The starting design is a nanobody directed at a family 3 bacterial extracellular solute-binding protein from Chitinibacteraceae.

Target: MRKARGWLLNLVLTALMLVHSAAGAATHSAPNQVLIGAEDDWYPYSGRIDGVARGMAEDIVQAAFAAVGVQAQFVSLPYARCIRMVRAGELVGCFDTSRTALNEADYLWPQHPLFNSRALIFARASRTTVRHDLGVADLIGKRVAITNGYEYGTEFDSNQDIRKEVTSQSIMGLRMLLLGRVDYALAFEKVAQSLLRTNPEELGGKVEPVGLAAETSLYCVFSRSHPDSVFFLQKFNDGMSRIIASGEYKTIEARWK

Starting nanobody: QVQLQESGGGLVQAGGSLRLSCTTSGFTSSLNTLSWFRQAPGEEREFVGAIIIGFDITDYADSVKGRFTISRDNAKNTFYLQMNSLKTEDTAVYYCAAARRILSMPYRPEYFDYWGQGTQVTVSS

Structure prediction before any mutation:
């Protein structure tokens, strides 16, 4: 009886110590905030406005993570740097990435895109322009301004017979077009509309869309080598499903129309 | 290749202040997160604070918010931990750490690529 009492008291003390140890271990909670790379020059989708990351992509990503208890914060940087850091595992994720055959293996892709967009072909405005239905094949042998690191669909991106003239910003491509340095420039439809609206004396009436390079879906992509990527990918997928089902996604989309 | 050296540890009375320094050398252009951790005897290494290089982002453990401040001097390749209103609970070995990755809360020690040797801070009552 005395030996059995001592053994039972030791078991109770051991159980209490295990409970306290388990409670201490529970202080290592799952991640509840994430730093996502945000392109700094792609308004209205994303941009750095008054020192702050703002745009339709930011609103969607913020809402999706918030729906699953994750606080998203944004690090604004040029798109080419953003995707380079994600591929290197230095940054957990970036957004505004088109899925193409050339980049599919580079990232972990969420179930839902953020939005769809059109990459348009622009030319200098002309009273004699007779075609507004150019495609990628019509760009063969031509000088075409593009923005560094942007995806323009598999057909354009894989074509080696197009003379791609790389610029740092979409507006620089339109400027090269006006200077006669290129035959065409690619720009995404809403970005180009915003640039024309905000630069009416420089650009207004001087460039025009003459075709389509790609219709594409834009994603928030995750690193294949960052240790938190799989966790945040799963949270983002669940969050996107929730905001689509609740109607919050449509509310955000309408705000940016 | 990256090396971290702490300095500035010592004995201080409760309510006092101390500033720790961490000098970085080697190929430091690849670093994106700098952090301080601490470890008391018989305890696990505890996050104190972090700064994300190139952005205005700092994070602190709840136990030190408002008392501790991280700062940098890029010209000297040095970052600091200013510790004010010190408590006996702050007694620990303090480590600086660096990572190539941009990290966020919670800052786990296993995600840091480089560590200093540690410096003792003792807060007497």
């Amino acid at each position: 009886m005395r030996k059995a009492r001592g053994w039972l008291l030791n078991l109770v003390l051991t159980a209490l110590m295990l409970v306290h140890s388990a409670a201490g271990a529970a202080t290592h909670s799952a991640p509840n905030q994430v730093l996502i790379g945000a392109e700094d020059d792609w308004y209205p989708y994303s941009g750095r406005i008054d020192g702050v990351a703002r745009g339709m992509a930011e609103d969607i990503v913020q809402a999706a993570f918030a729906a699953v208890g994750v606080q998203a914060q944004f690090v604004s940087l040029p798109y080419a740097r953003c995707i380079r850091m994600v591929r290197a595992g230095e940054l957990v994720g970036c957004f505004d990435t088109s899925r193409t055959a050339l980049n599919e293996a580079d990232y972990l892709w969420p179930q839902h895109p953020l939005f769809n967009s059109r990459a348009l072909i622009f030319a200098r405005a002309s009273r004699t322009t007779v075609r507004h239905d150019l495609g990628v094949a019509d760009l063969i042998g031509k000088r075409v301004a593009i923005t560094n690191g942007y995806e323009y669909g598999t057909e354009f991106d894989s074509n080696q017979d197009i003379r791609k003239e790389v610029t740092s910003q979409s507006i620089m491509g339109l400027r090269m077009l006006l200077l006669g340095r290129v035959d065409y420039a690619l720009a995404f439809e809403k970005v180009a509309q915003s640039l024309l609206r905000t630069n009416p004396e420089e650009l207004g009436g001087k460039v025009e869309p003459v075709g389509l390079a790609a219709e594409t879906s834009l994603y928030c992509v995750f690193s294949r080598s960052h240790p938190d990527s799989v966790f945040f990918l799963q949270k983002f997928n669940d969050g996107m499903s929730r905001i689509i089902a609740s109607g919050e996604y449509k509310t955000i989309e309408a705000r940016w129309k | 290749q990256v090396q971290l050296q702490e300095s500035g540890g010592g004995l201080v009375q409760a309510g006092g202040s101390l500033r720790l320094s961490c000098t970085t050398s080697g190929f430091t252009s690849s670093l994106n997160t700098l952090s301080w951790f601490r470890q008391a005897p018989g305890e696990e290494r505890e996050f104190v604070g972090a700064i994300i290089i190139g952005f205005d982002i700092t994070d602190y453990a709840d136990s030190v918010k408002g008392r501790f401040t991280i700062s940098r001097d890029n010209a000297k390749n040095t970052f600091y931990l200013q510790m004010n209103s010190l408590k006996t609970e702050d007694t620990a070995v303090y480590y600086c750490a660096a990572a190539r990755r941009i990290l966020s809360m919670p800052y786990r020690p296993e995600y840091f690529d480089y560590w200093g040797q540690g410096t003792q801070v003792t807060v007497s009552s």

Residues are numbered sequentially along each chain, without an antibody scheme. The nanobody's CDR3 supplies most of the interface: R101 and I102 meet the target loops around E90 and H226, S104 through P106 follow the target's P31 to L35 segment, and Y111 rests against target P227. From CDR2, I52, F55 and I57 cover the target strand residues L35 and V75. All structures and binding effects here are model predictions, and experiments could show otherwise.

## Variant 1: R101→F

With R101→F, predicted affinity is much lower than for the starting design, the initial running best. The arginine hydrogen-bonds to the backbone of target G89 and lies against E90, H226 and P227. The variant cannot be placed reliably, perhaps because a rigid ring with no hydrogen-bonding group suits these loops poorly.

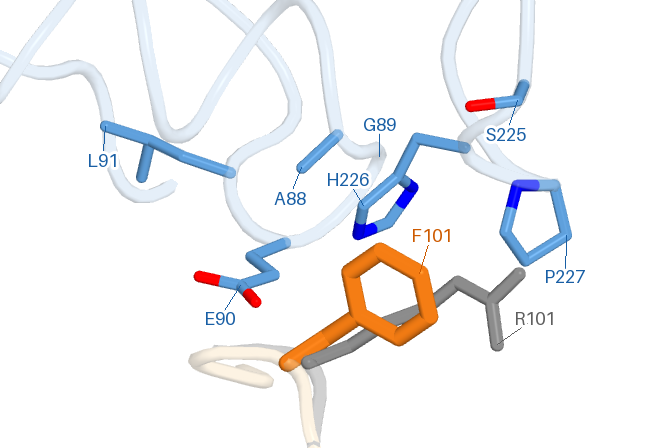
R101→F overlaid on the earlier pose, with the old side chain gray, the new one orange and target residues, including G89, E90 and H226, blue. Dashes in these pictures mark polar contacts in a single prediction; a bond that most other predictions lack is treated as absent in the text.

## Variant 2: L103→N

L103→N in CDR3 makes the modelled interaction much weaker. The leucine only grazes target L35 and H226, and the variant has no dependable pose, so contacts do not explain the loss. Leucine may help shape the loop.

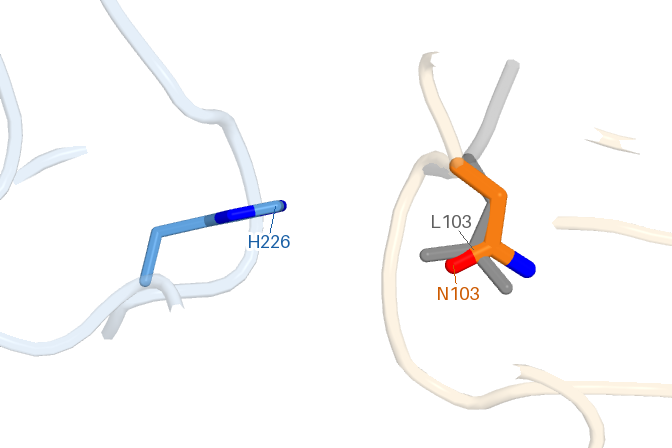
L103→N beside target H226.

## Variant 3: I102→W and S104→D

Together, I102→W and S104→D lower predicted affinity sharply. I102 sits among target L35, M85 and L91, while S104 hydrogen-bonds to the backbone of target Q33. No reliable pose emerges. Tryptophan may be too large, or aspartate a poor partner for that backbone, but the effects cannot be separated.

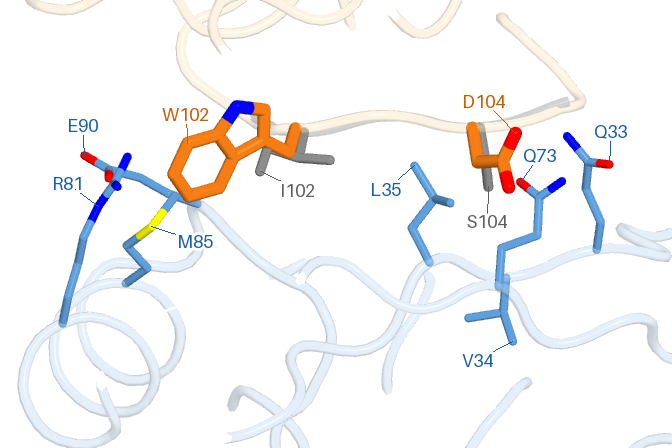
I102→W and S104→D on the earlier pose, near target Q33, L35, M85 and E90.

## Variant 4: R100→K and R101→F

Combining R100→K with R101→F gives a far weaker modelled interaction and an uncertain pose. R100 has only marginal contact with target E90, and lysine keeps its charge. Since R101→F is damaging alone, it could account for the result.

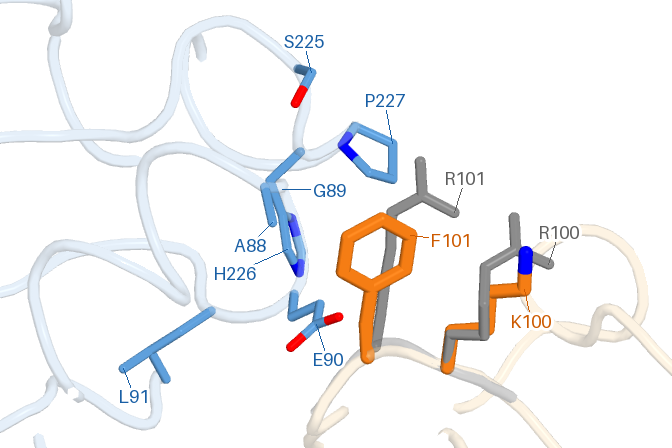
R100→K and R101→F on the earlier pose, near target G89, E90 and H226.

## Variant 5: R108→S and Y111→F

Predicted affinity is lower with R108→S and Y111→F. In CDR3, R108 has no persistent target contact, and Y111 leans on target P227. The pair removes a charge and a hydroxyl, but without a trustworthy pose it is unclear which matters.

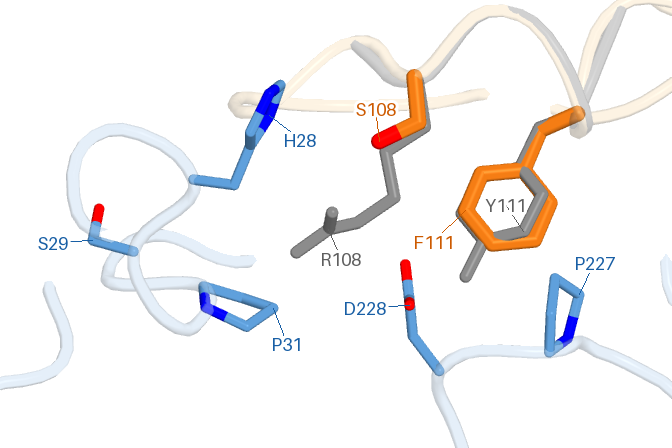
R108→S and Y111→F on the earlier pose, near target P31, P227 and D228.

## Variant 6: F55→G and Y111→H

F55→G with Y111→H greatly weakens the modelled interaction. Glycine deletes the ring that covers target V75, and histidine offers a smaller, more polar ring in place of the one against target P227. Lost nonpolar contact is a plausible cause, although the new pose is unresolved.

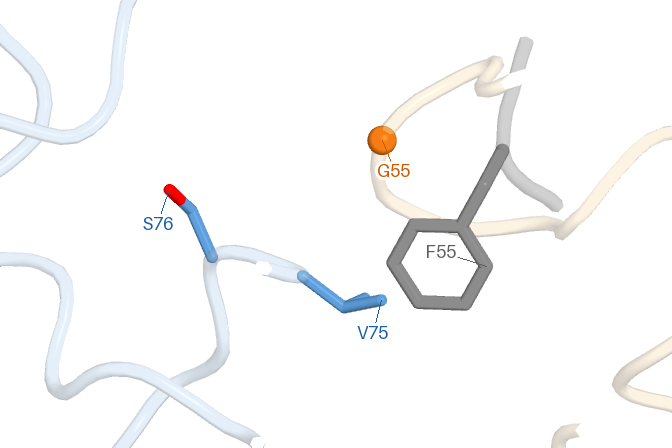
F55→G beside target V75 and S76.

## Variant 7: L103→I and M105→L

The substitutions L103→I and M105→L lower predicted affinity. L103 lies at the fringe of the interface, and M105 rests against target Q33. The variant's placement is uncertain, but both positions stay hydrophobic, which suggests that shape matters at one or both.

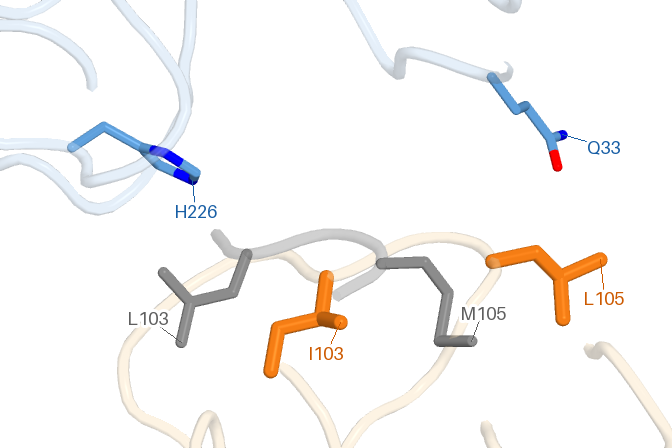
L103→I and M105→L with target Q33 and H226.

## Variant 8: P106→R

After P106→R, the modelled interaction is much weaker. Proline fits against target P31 and restricts the CDR3 backbone. Arginine yields no reliable pose, possibly because it offers neither that compact surface nor that restraint.

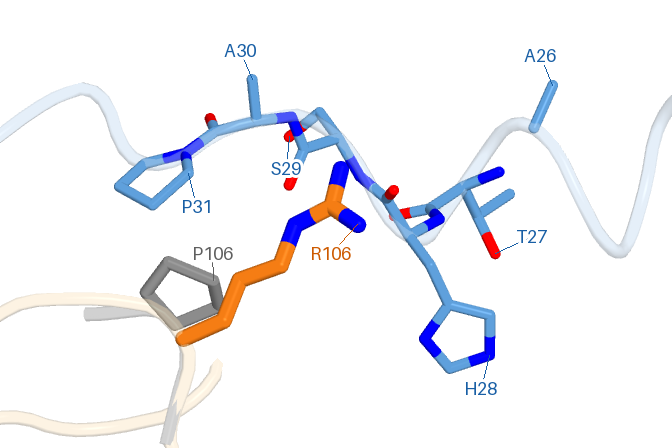
P106→R on the earlier pose, beside target A26 through P31.

## Variant 9: D59→G and M105→Y

Predicted affinity falls steeply with D59→G and M105→Y. Both original residues meet target Q33, though D59 in CDR2 only brushes it. Added flexibility or aromatic bulk could be responsible, and there is no dependable pose to distinguish them.

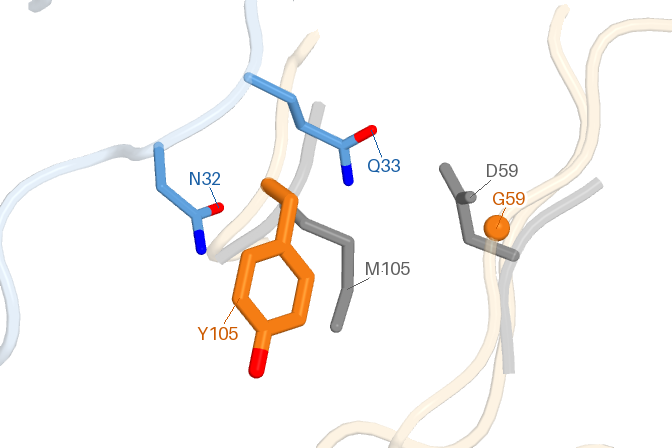
D59→G and M105→Y near target N32 and Q33.

## Variant 10: R101→S

R101→S makes predicted affinity much higher, and this variant becomes the running best. Serine keeps the hydrogen bond to the backbone of target G89 while giving up arginine's contacts with E90, H226 and P227. The nanobody's N32, in CDR1, gains a hydrogen bond to target E90.

Some hydrophobic contact is lost too, as I52 leaves target L35 and I102 leaves target M85 and L91. A small polar residue may preserve the useful bond while letting CDR1 reach the target's glutamate, apparently outweighing those losses.

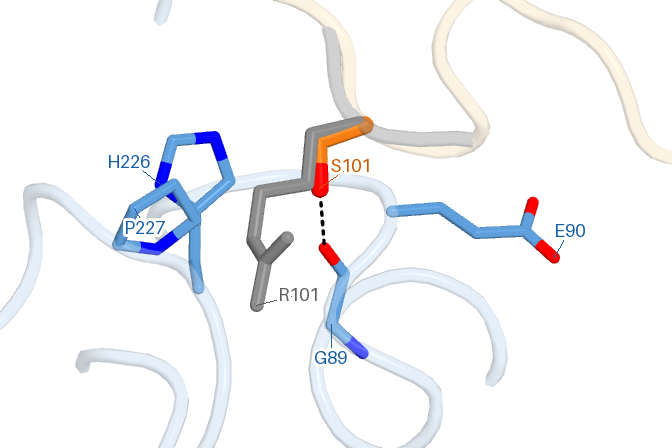
R101→S near target G89, E90, H226 and P227, with the old binder overlaid on the new pose.

## Variant 11: N32→K and G54→D

Adding N32→K and G54→D to the nanobody strengthens the modelled interaction, and both are carried forward with S101 in the running best. K32 replaces the hydrogen bond to target E90 with a salt bridge and lies against that residue. In CDR2, where glycine had no lasting contact, D54 forms a salt bridge with R81 on a target helix.

The pose shifts, bringing P106 against target S29 and moving F55 off target L77. Charge complementarity probably explains the gain, though neither substitution is tested alone.

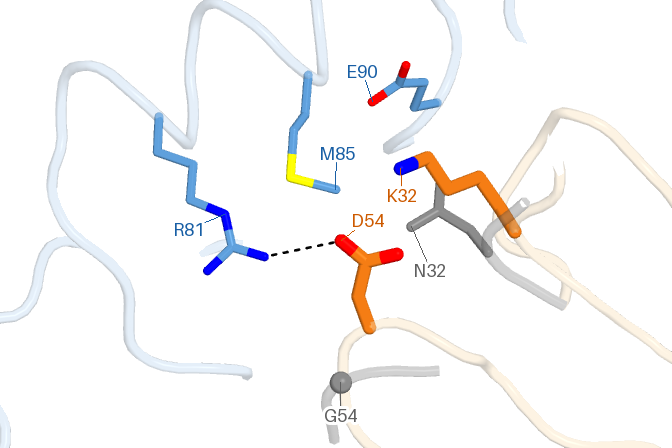
N32→K and G54→D with target R81, M85 and E90.

## Variant 12: I102→E and R108→Y

Relative to this running best, I102→E with R108→Y gives far lower predicted affinity. I102 lies against target E90 and hydrogen-bonds through its backbone to E90 and H226, whereas R108 merely skims target P31. The variant cannot be placed with confidence. Repulsion between the glutamates is plausible, but the tyrosine may also contribute.

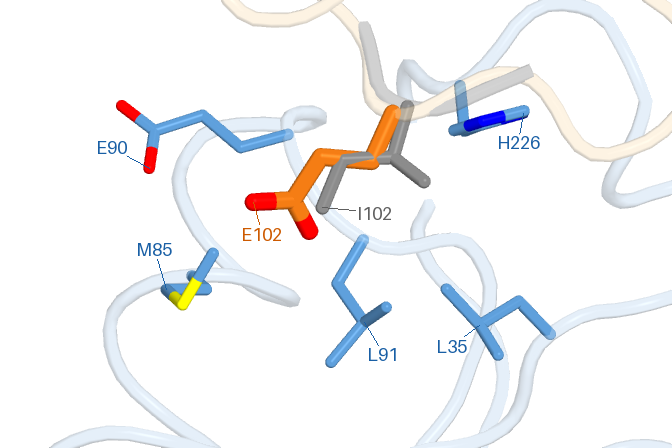
I102→E on the earlier pose, near target L35, M85, E90, L91 and H226.

## Variant 13: S101→R

The modelled interaction gets weaker with S101→R. Arginine retains the bond to target G89 and again spreads over E90 and P227. As the pose shifts, I52 regains target L35 and I102 regains target M85, but K32 trades its salt bridge with target E90 for contact with M85. This supports the inference that a long side chain at 101 hinders CDR1's approach to the glutamate.

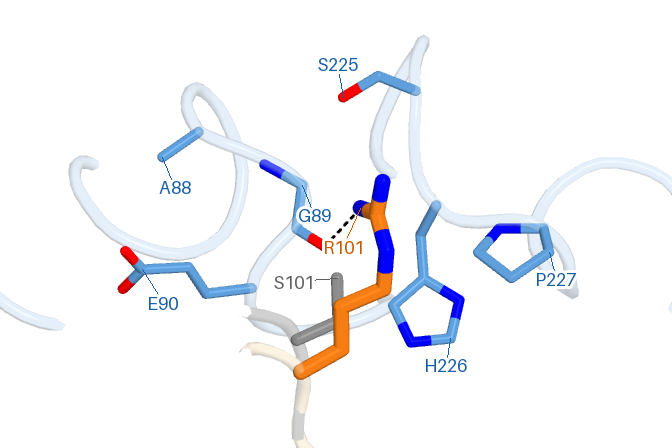
S101→R among target G89, E90, H226 and P227.

## Variant 14: F55→P and P106→T

F55→P and P106→T together leave predicted affinity much lower. In the running best, F55 covers target L35 and V75, and P106 follows target S29, A30 and P31. No credible pose results. Each substitution alters both contact surface and backbone freedom, so either could be the cause.

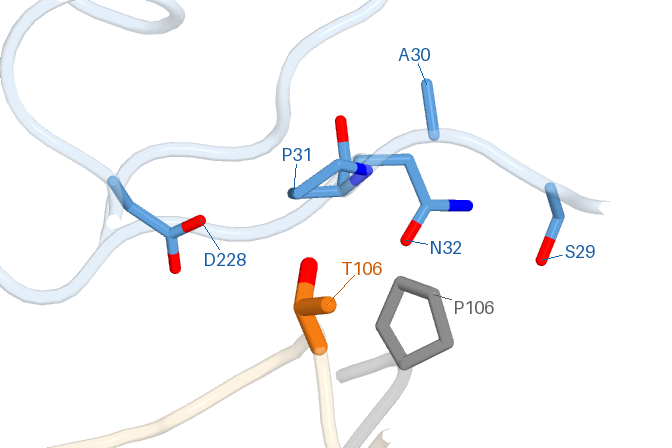
P106→T on the earlier pose, near target S29, A30 and P31.

## Variant 15: F55→Y and S104→E

With F55→Y and S104→E, the modelled interaction is far weaker and the pose unresolved. Tyrosine adds a hydroxyl to a ring facing nonpolar target L35 and V75. Glutamate puts a longer, charged group where serine bonds to the backbone of target Q33. Variant 3 also has an acid at 104, but neither case isolates it.

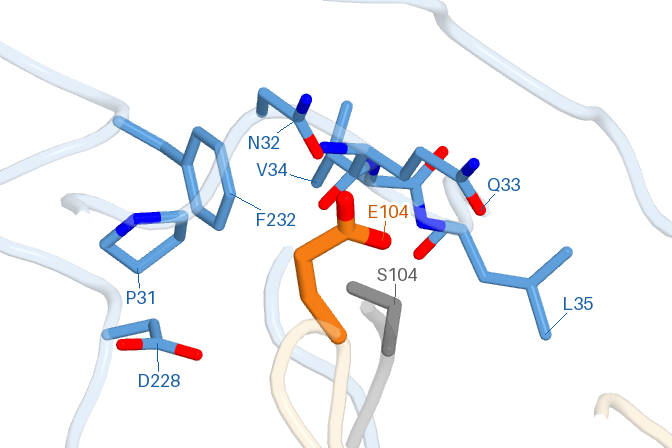
S104→E on the earlier pose, near target Q33, V34, L35 and D228.

## Variant 16: P106→S

P106→S alone lowers predicted affinity greatly. Proline's contacts with target S29 through P31 vanish, and serine makes no stable replacement. In the shifted pose, S104 moves its hydrogen bond from the backbone of target Q33 to that of L35. Proline may therefore keep CDR3 aligned along this segment, consistent with the arginine and threonine variants.

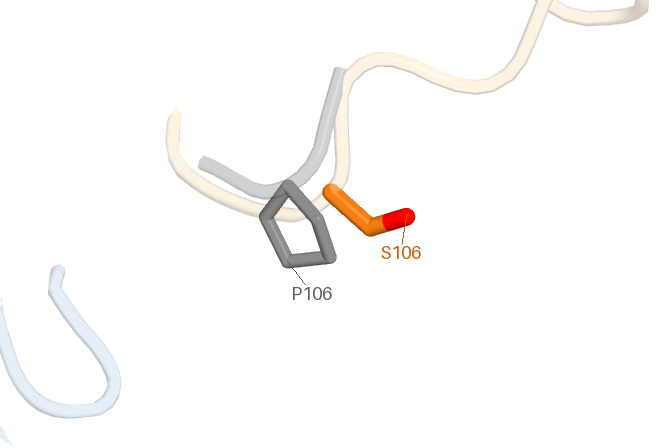
P106→S with the old binder overlaid on the new pose and no target residue near enough to draw.

## Variant 17: F55→L

A much weaker modelled interaction follows F55→L. Leucine still touches target V75 but no longer reaches L35. The pose shifts, D54 loses its salt bridge with target R81, and S104 and P106 fit less closely against target Q33 and S29. Hydrophobicity alone seems insufficient here, and the broad ring may help position the whole interface.

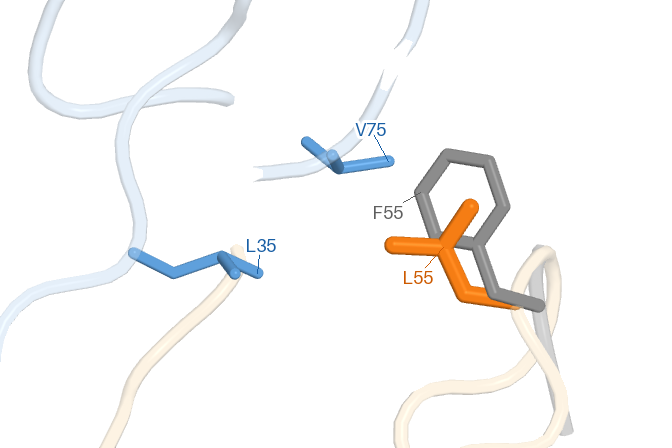
F55→L near target L35 and V75, with the old binder overlaid on the new pose.

## What this target wants from a binder

The best design overall is variant 11, which carries N32→K, G54→D and R101→S. Its predicted affinity is much higher than the starting design's, and its interface is modelled with confidence.

Final nanobody: QVQLQESGGGLVQAGGSLRLSCTTSGFTSSLKTLSWFRQAPGEEREFVGAIIIDFDITDYADSVKGRFTISRDNAKNTFYLQMNSLKTEDTAVYYCAAARSILSMPYRPEYFDYWGQGTQVTVSS

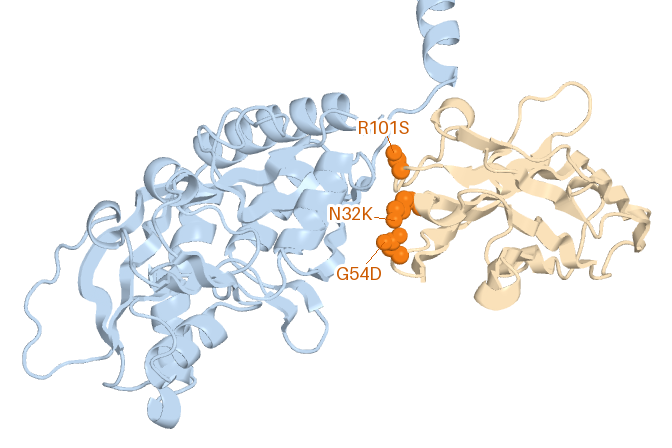
The final complex, with the target pale blue, the binder pale orange and the substituted side chains K32, D54 and S101 as orange spheres.

The predictions favor a CDR3 that engages the target's backbone. Small, polar S101 and S104 bond to the main chain at target G89 and Q33, while I102 pairs backbone to backbone with target E90, as M105 does with target N32 and Q33. Proline is preferred at 106, and Y111 lies against target P227 and hydrogen-bonds to D228. Around this loop, the favored binder covers target L35 and V75 with phenylalanine at 55, supported by I57, and presents a positive charge at 32 toward target E90 together with a negative charge at 54 toward target R81.

Single substitutions argue against bulky residues at binder position 101, asparagine at 103, leucine at 55 and replacing P106. Paired substitutions suggest, less firmly, avoiding acids at 102 and 104 and large aromatic rings at 102 and 105.